User: One face of the PDZ domain-containing protein from Guillardia theta poses a mixed chemical problem. Small greasy side chains lie beside acidic and basic ones, with backbone groups open to hydrogen bonding, so a binder has to satisfy oil, charge and polar backbone at once. I want to test mutations in a nanobody against it. Numbering runs sequentially along each chain.
Target: MNASLASTKQPAGQGKRGGVGIVCCHEDLSGALRVIACVKGSPAERSKKIFPGMALVKIDEEPVEGKSMERIGILMGGTIGSSVRLTLLQPDKHPVSVTLQRAPC
Starting nanobody: QVQLQESGGGLVQAGSSLRLACAATGSISSMKAIGWYRQAPGKQRGMVAIILGGGSTYYADSVKGRFTISRDNAKNTVYLQMNSLKPEDTATYYCHALKLDVDGGRITASHYWGQGTQVTVSS

The predicted pose of the binder on its target:
Amino acid sequence: MNASLASTKQPAGQGKRGGVGIVCCHEDLSGALRVIACVKGSPAERSKKIFPGMALVKIDEEPVEGKSMERIGILMGGTIGSSVRLTLLQPDKHPVSVTLQRAPC
Amino acid sequence: QVQLQESGGGLVQAGSSLRLACAATGSISSMKAIGWYRQAPGKQRGMVAIILGGGSTYYADSVKGRFTISRDNAKNTVYLQMNSLKPEDTATYYCHALKLDVDGGRITASHYWGQGTQVTVSS
């Protein structure tokens, strides 16, 4: 699974970069980006709005469709304390918008 | 350190069934998620089925109703029962395990992959 790079960890040496603690993967054929888990204590978990089985469809203004896990990781990450707006679909396709503050992960 | 070993792949005709097994050297009950992924030549590796530590399961739409993931904690093994196989199911199937650890207040994700087992479905 290639999802770990998209969700939580900054490479050493990037300084103030943080994330929100979502582990996700691409679904077979469709490529849909599925949430597998939220890292304990992370902004995503603390929000109580992001759960396994949801599909991540936008990060800020960027649709995730067709993007590599590396690109997803770049979009999810950013300066610690900065915000990222996520658009997800529940299993019944109802969209949910969640804004999270990036944290050290 | 966790090691994963897949077995049960092979060449079968369309409409047949196969059961894949993923044996682990570490406890699978401690994993946040264990799942099956597949990759055909020229395609992106994609999730087929996962089972979470709490027992909840999720399937890709492409296999829903045909594949079943299950876990046997006593044998430390995860299975993928694949029914009504189609040529489109031809791929290398990989077992994956996700472990989340807390180390000095820092949370890390560890990803473990098997070597893969080939499933070929002829028409």
What holds this complex together before anything changes?

Reply: Everything here, poses and binding effects alike, is computational prediction; no experimental measurement stands behind it. In the starting model, the binder's CDR3 supplies much of the grease: L98 packs on target V23, and I107 on target V39. In CDR2, I50 packs on target I36, L52 on target P52, and Y58 on target P52 and G53. From CDR1, K32 lies against target A37. The framework joins in too: R38 forms a salt bridge with target D28, Q44 hydrogen-bonds to target H26, and M47 pairs backbone to backbone with target H26 and D28. This design is the first incumbent.

User: Start with CDR3. Could you give me your best estimate of whether L98->H together with H111->Y strengthens, weakens or preserves binding to the target?

Reply: Weakens, by this estimate, and by a wide margin. Before the change, L98 packs on target V23 and H111 on target S4. With both replaced, the model no longer settles on a trustworthy pose, so new contacts can't be read. A polar histidine is probably a poor substitute for leucine beside V23, but the pair doesn't show which mutation does the harm. The incumbent stays.

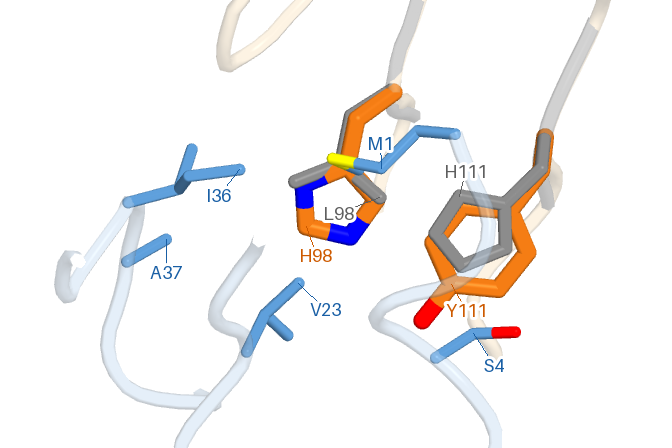
Close-up of L98->H and H111->Y, with the old side chains gray, the new ones orange and target residues including V23 and S4 blue; the variant is laid onto the earlier design's pose. Throughout, dashed lines are the polar contacts of just the one model drawn; some don't hold up in repeat predictions, and the text doesn't count them.

User: Does R106->M with H111->L sacrifice binding strength?

Reply: Yes, much strength is predicted to be sacrificed. R106, in CDR3, only grazes target C105 in the incumbent, while H111 packs on target S4. The double mutant again yields no reliable pose. Methionine removes a positive charge and leucine removes a polar ring; either could matter, and this trial can't separate them. The incumbent is unchanged.

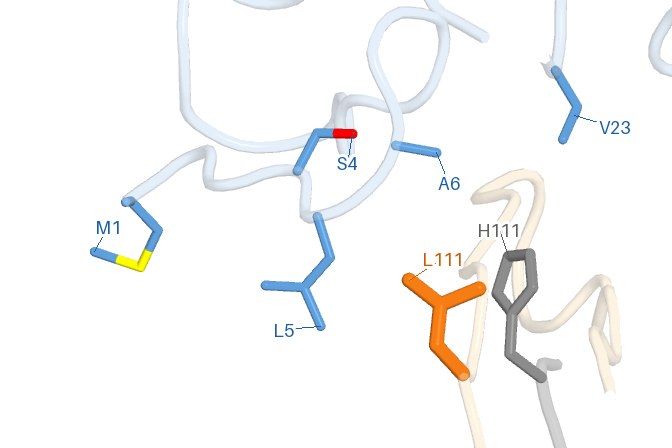
Close-up of H111->L, with target residues including M1, S4 and V23.

User: Take position 106 alone, then. Determine whether binding rises after R106->K.

Reply: No, it is predicted to stay flat. K106 leaves the edge of target C105 and packs on target A12 as the pose shifts. Elsewhere, the backbone of binder R45 gains a hydrogen bond to target S4, and binder H96 now packs on target L5. Lysine keeps the positive charge, which may be why the swap is tolerated. With no gain, the mutation isn't carried forward.

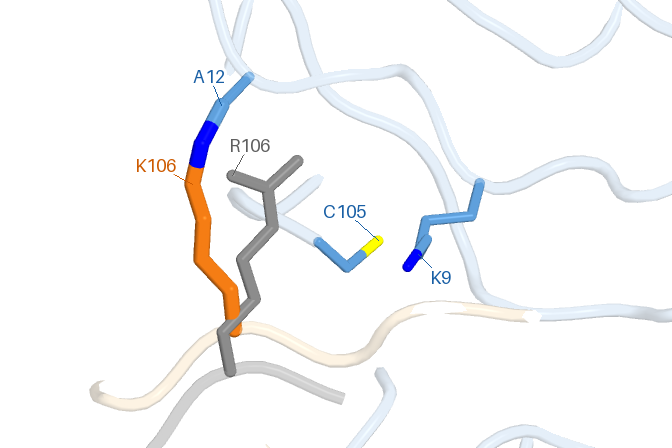
Close-up of R106->K, with target residues K9, A12 and C105.

User: Now CDR2. In the computational model, does L52->Q tighten or loosen the complex with the target?

Reply: It tightens the modelled complex, and by a lot. L52 offers only packing on target P52. Q52 keeps that packing and adds a side-chain hydrogen bond to the backbone of target I36. The likely reason is that an amide can satisfy a polar backbone group that leucine can't. This is a single mutation, so the gain belongs to it. The incumbent now carries Q52.

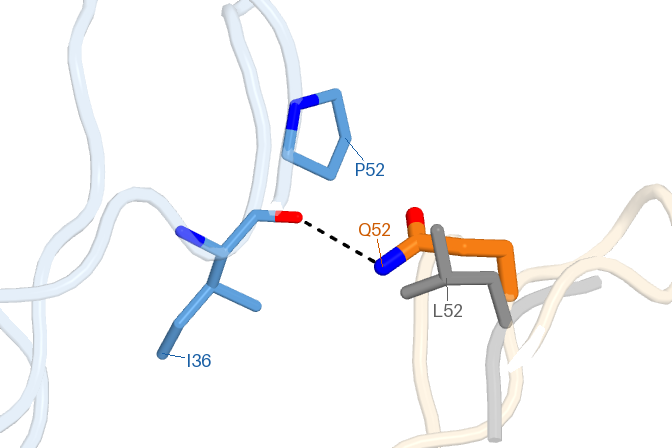
Close-up of L52->Q, with target residues I36 and P52.

User: With Q52 in place, go back to CDR3. After L100->I and R106->M, how well does this binder bind?

Reply: Probably less well than before; the predicted loss is plain. I100 packs on target V39 just as L100 did. At 106, arginine's light touch on target P104 and C105 gives way to an equally light one from methionine on target A12. Losing the positive charge may contribute, but the two mutations came together and the contacts don't decide between them. The Q52 incumbent stays.

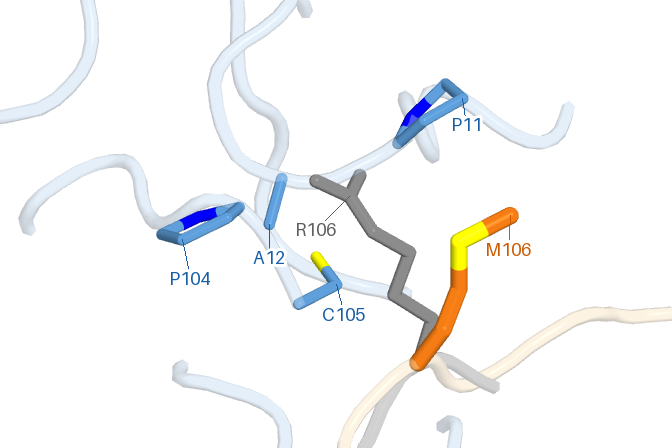
Close-up of R106->M, with target residues P11, A12, P104 and C105.

User: Give me a call on Y58->N: keep, cut, or indifferent?

Reply: Indifferent; predicted binding is flat. In this incumbent, Y58 hydrogen-bonds to target E27 and R34 and packs on target R34 and G53. N58 is much shorter and merely brushes target P52 and G53. On those losses alone, a drop in predicted binding would be no surprise. Binder W113 does gain packing on target M1, which may compensate, though the contacts don't settle it. Y58 stays in the incumbent.

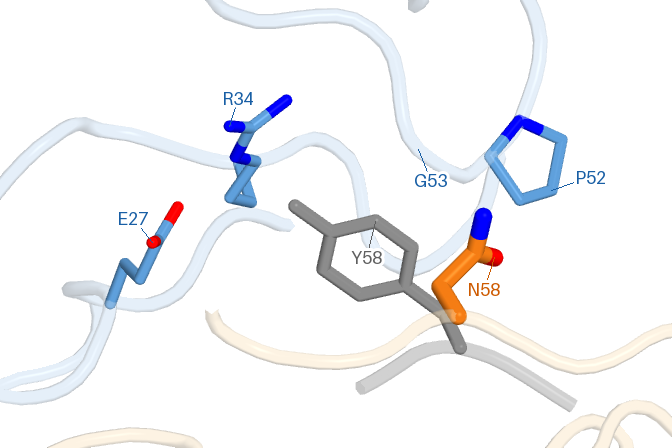
Close-up of Y58->N, with target residues E27, R34, P52 and G53.

User: Could you give me your best estimate of whether L98->Q, on its own, strengthens, weakens or preserves binding?

Reply: Weakens, by this estimate, and severely. The leucine's packing on target V23 is replaced by a model without a dependable pose. Glutamine is similar in length but polar, so the probable problem is an amide set against a greasy neighbor. Here the loss does trace to position 98 alone. The incumbent keeps L98.

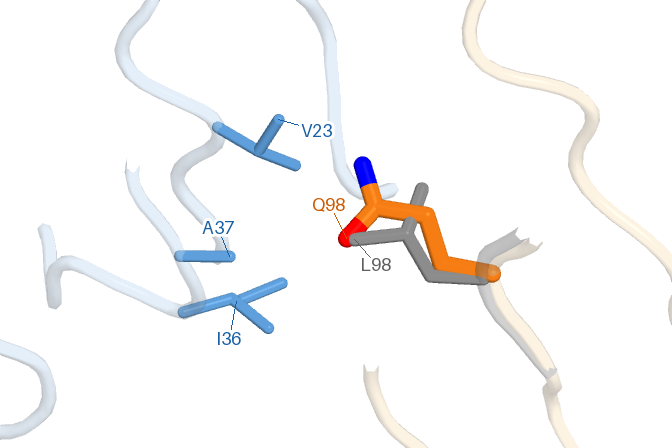
Close-up of L98->Q laid onto the earlier design's pose, with target residues V23, I36 and A37.

User: What about a change that stays greasy? Does I50->L sacrifice binding strength?

Reply: Yes, some strength is predicted to be sacrificed, a plain loss rather than a collapse. I50 packs on target I36, and so does L50, so the listed contact survives and doesn't explain the result. The two side chains have the same number of atoms but branch differently, so shape is a reasonable suspect. I50 remains in the incumbent.

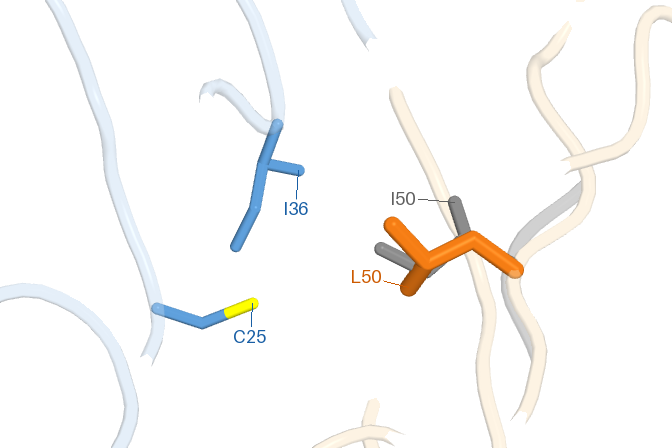
Close-up of I50->L, with target residues C25 and I36.

User: Determine whether binding rises after I50->Q combined with I107->R.

Reply: No, it is predicted to fall sharply. In the incumbent, I50 packs on target I36, while I107 packs on target V39 and K40. The double mutant has no pose worth interpreting. Both changes put polar groups where grease was, and R107 would bring a positive charge towards target K40, a plausible source of repulsion. The blame can't be divided between them. The incumbent holds.

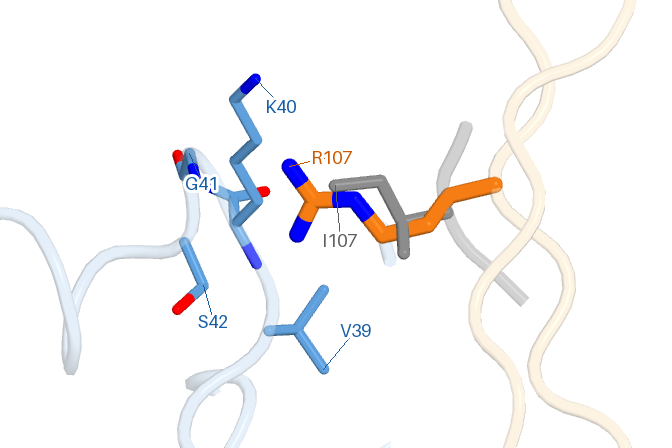
Close-up of I107->R laid onto the earlier design's pose, with target residues V39, K40, G41 and S42.

User: In the computational model, does L98->M with I107->M tighten or loosen the complex?

Reply: It loosens the modelled complex, plainly though not drastically. M98 still packs on target V23. M107 still packs on target V39, trading K40 for C105. The losses are elsewhere: binder K32 comes off target A37, Y37 off target C25, and Q52 off the side of target P52. Methionine is greasy but flexible, so it may hold this surface less firmly. Which of the two matters more is unresolved, and neither is carried forward.

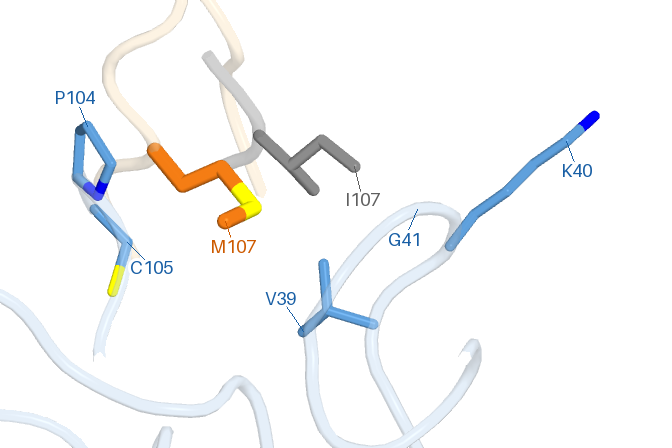
Close-up of I107->M, with target residues V39, K40, P104 and C105.

User: After L98->F, how well does this binder bind?

Reply: Probably much less well than before. F98 does pack on target V23, as L98 did, so the contact itself gives no warning. The inference is about size and shape: a flat aromatic ring is bulkier than leucine and may not fit the same space. Being hydrophobic is evidently not enough at this position, at least in the model. L98 stays in the incumbent.

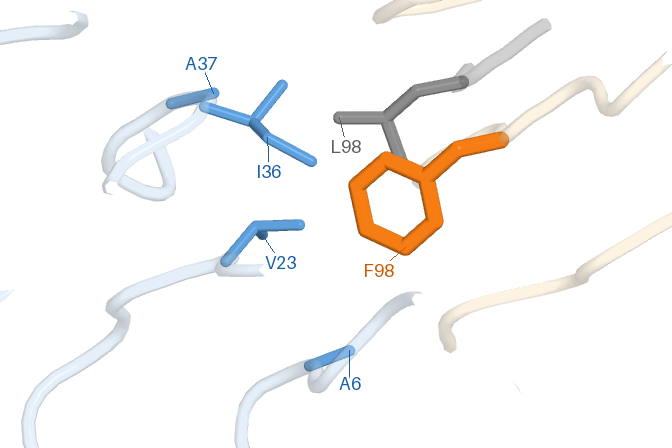
Close-up of L98->F, with target residues A6, V23, I36 and A37.

User: Give me a call on L98->R plus I107->S: keep, cut, or indifferent?

Reply: Cut; binding is predicted to worsen greatly. R98 still packs on target V23, but S107 leaves target V39 and K40 and ends up against target K9. Binder K32, Y37 and Q52 lose their packing on target A37, C25 and P52 respectively, while Y58 gains some on target I36. Serine is probably too small and polar to replace isoleucine's grease, though R98 may be equally at fault. The incumbent is unchanged.

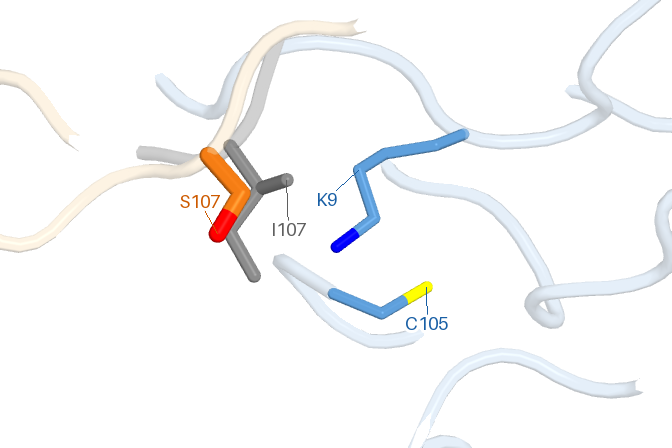
Close-up of I107->S, with the old binder laid onto the new pose and target residues K9 and C105.

User: Back to position 58. Could you give me your best estimate of whether Y58->R strengthens, weakens or preserves binding?

Reply: Weakens, by this estimate, and by a large margin. Y58's hydrogen bonds to target E27 and R34, and its packing on target R34 and G53, give way to a model with no clear pose. Losing tyrosine can't be the whole story, since N58 is predicted to bind about as well as Y58. A positive charge near target R34 is the likelier trouble. Y58 stays.

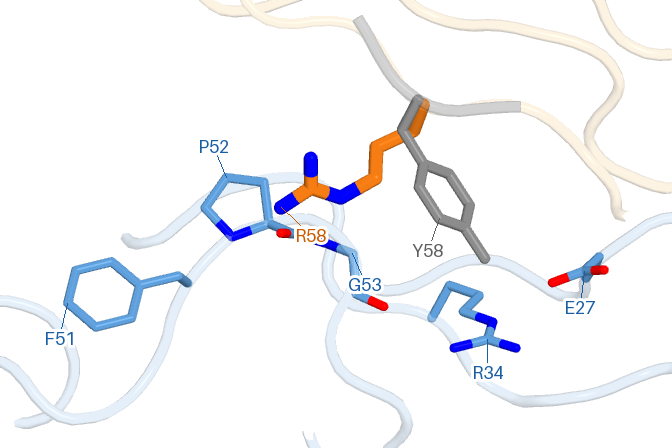
Close-up of Y58->R laid onto the earlier design's pose, with target residues E27, R34, P52 and G53.

User: Does A109->W with H111->Q sacrifice binding strength?

Reply: Yes, strength is predicted to be sacrificed, to a plain degree. Oddly, the contacts look richer. A109 has no steady target contact, whereas W109 packs on target V23. H111 only skims target S4 and V23 in this incumbent, whereas Q111 packs on target L5. Binder Y37 also gains packing on target A3. Nothing in these contacts accounts for the loss, and the two mutations can't be told apart. The incumbent stays.

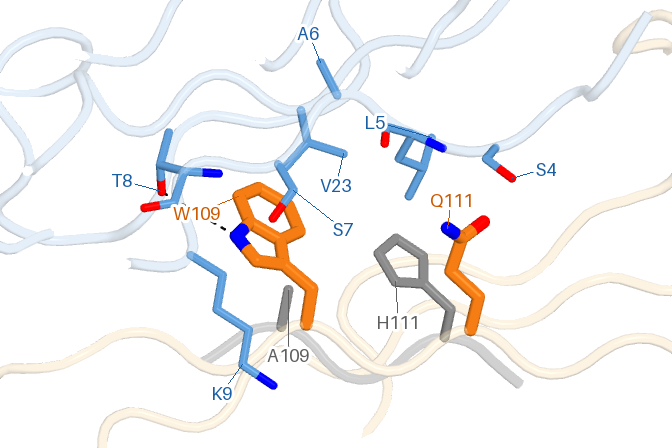
Close-up of A109->W and H111->Q, with target residues including S4, L5 and V23.

User: Determine whether binding rises after K32->S with L98->H.

Reply: No, it is predicted to fall, again plainly. K32 packs on target A37; the much shorter S32 reaches nothing steadily. H98 makes only passing contact with target V23 and I36, where L98 had packed on V23. Binder L100 moves in to pack on V23, but Q52 loses its packing on target P52. Weaker greasy contact at 98 is a likely factor, with the loss of K32 possibly adding to it. Neither mutation enters the incumbent.

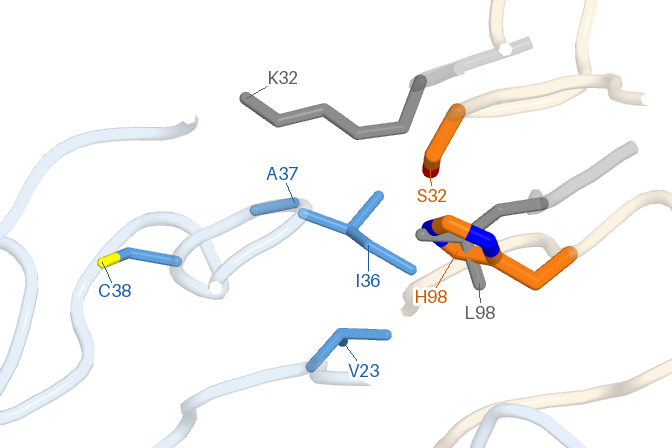
Close-up of K32->S and L98->H, with target residues V23, I36, A37 and C38.

User: In the computational model, does Q52->L with L98->E tighten or loosen the complex?

Reply: It loosens the modelled complex badly. L52 packs on target I36 but gives up Q52's hydrogen bond to that residue's backbone and its packing on target P52. E98 leaves target V23 and just grazes target A3 and S4. The pose shifts: binder K32, Y37 and M47 lose packing on target A37, C25 and E27, though Y58 gains some on target I36. A charged side chain is probably ill suited to the greasy spot at 98, but reverting Q52 may hurt as well. The incumbent keeps Q52 and L98.

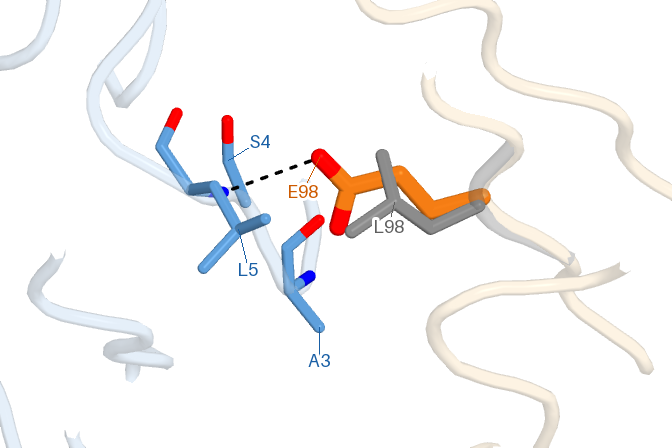
Close-up of L98->E, with the old binder laid onto the new pose and target residues A3, S4 and L5.

User: After Y58->W and I107->L, how well does this binder bind?

Reply: Probably better than before, by a plain margin. W58 still packs on target R34 and G53, though it gives up Y58's hydrogen bonds to target E27 and R34. L107 keeps its packing on target V39 and drops that on K40. So the contact list doesn't grow, and the gain isn't obvious from it. A broad aromatic at 58 and a greasy side chain at 107 both suit their neighbors, but the credit is shared. Both mutations join Q52 in the incumbent.

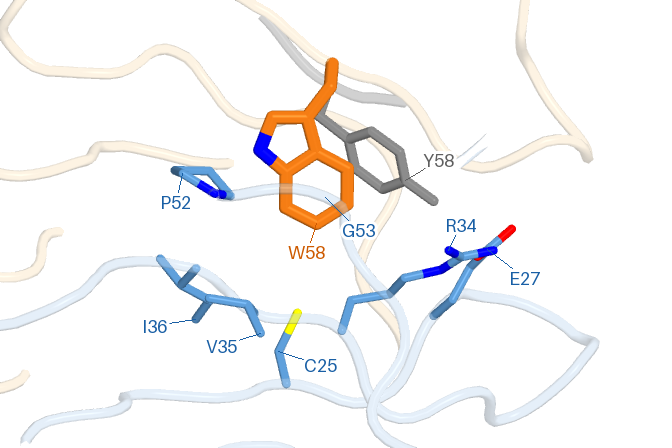
Close-up of Y58->W, with target residues including E27, R34, P52 and G53.

User: Give me a call on L100->T: keep, cut, or indifferent?

Reply: Keep; binding is predicted to improve plainly. T100 still packs on target V39, as L100 did. The new contacts lie further along the loop: binder R106 now packs on target C105, and L107 pairs backbone to backbone with target P104. Perhaps the smaller threonine lets CDR3 settle closer, though that is only an inference. This mutation stands alone, so the gain is its own, and T100 enters the incumbent.

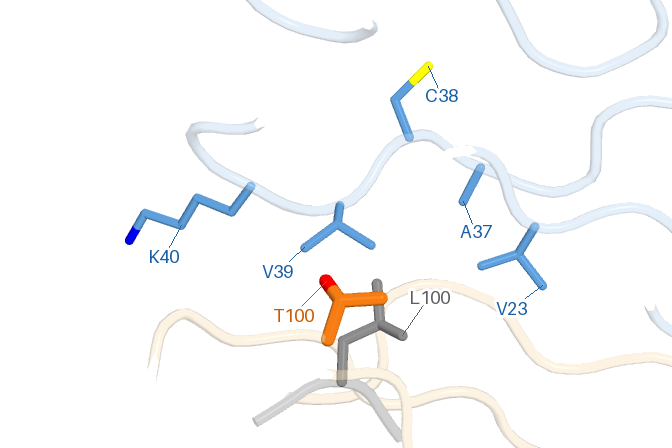
Close-up of L100->T, with target residues V23, A37, V39 and K40.

User: Which design comes out best overall, and how does it compare with the start?

Reply: The best is the incumbent carrying L52->Q, Y58->W, L100->T and I107->L. It is predicted to bind far better than the starting nanobody, and its modelled interface is confident. Whether it binds in reality is unknown.
Final nanobody: QVQLQESGGGLVQAGSSLRLACAATGSISSMKAIGWYRQAPGKQRGMVAIIQGGGSTWYADSVKGRFTISRDNAKNTVYLQMNSLKPEDTATYYCHALKTDVDGGRLTASHYWGQGTQVTVSS

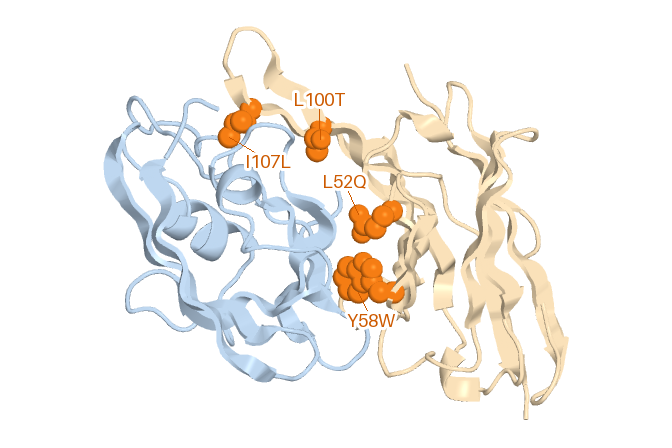
The whole final complex, with the target pale blue, the binder pale orange and the side chains that differ from the start shown as orange spheres.

User: So what does this target want from a binder?

Reply: The predictions favor a greasy core with polar contacts around it. At 98, facing target V23, they favor leucine: glutamine and phenylalanine each fail alone, and histidine, methionine, arginine and glutamate all appear in losing pairs. At 50, against target I36, isoleucine is preferred even to leucine. At 107, beside target V39, leucine belongs to a winning pair, while methionine, serine and arginine belong to losing ones.

At 52, the predictions favor glutamine, which can reach the backbone of target I36 and still pack on P52. At 58, near target R34 and G53, a broad aromatic looks suitable: tryptophan is in the winning pair and asparagine is neutral, but arginine should be avoided. At 100, threonine is favored over leucine. At 106, a positive charge seems sensible, since lysine is neutral and methionine occurs only in losing pairs.

Some advice is less certain. Changes at 32, 109 and 111 were predicted to lose, but always alongside another mutation, so leaving those positions alone is caution rather than proof. The framework contacts, including R38's salt bridge with target D28 and M47's backbone pairing, were never tested by mutation; they are worth preserving because they persist in the best model. Above all, avoid judging a mutation by its own contact alone: F98 and L50 both keep theirs and are still predicted to bind less well.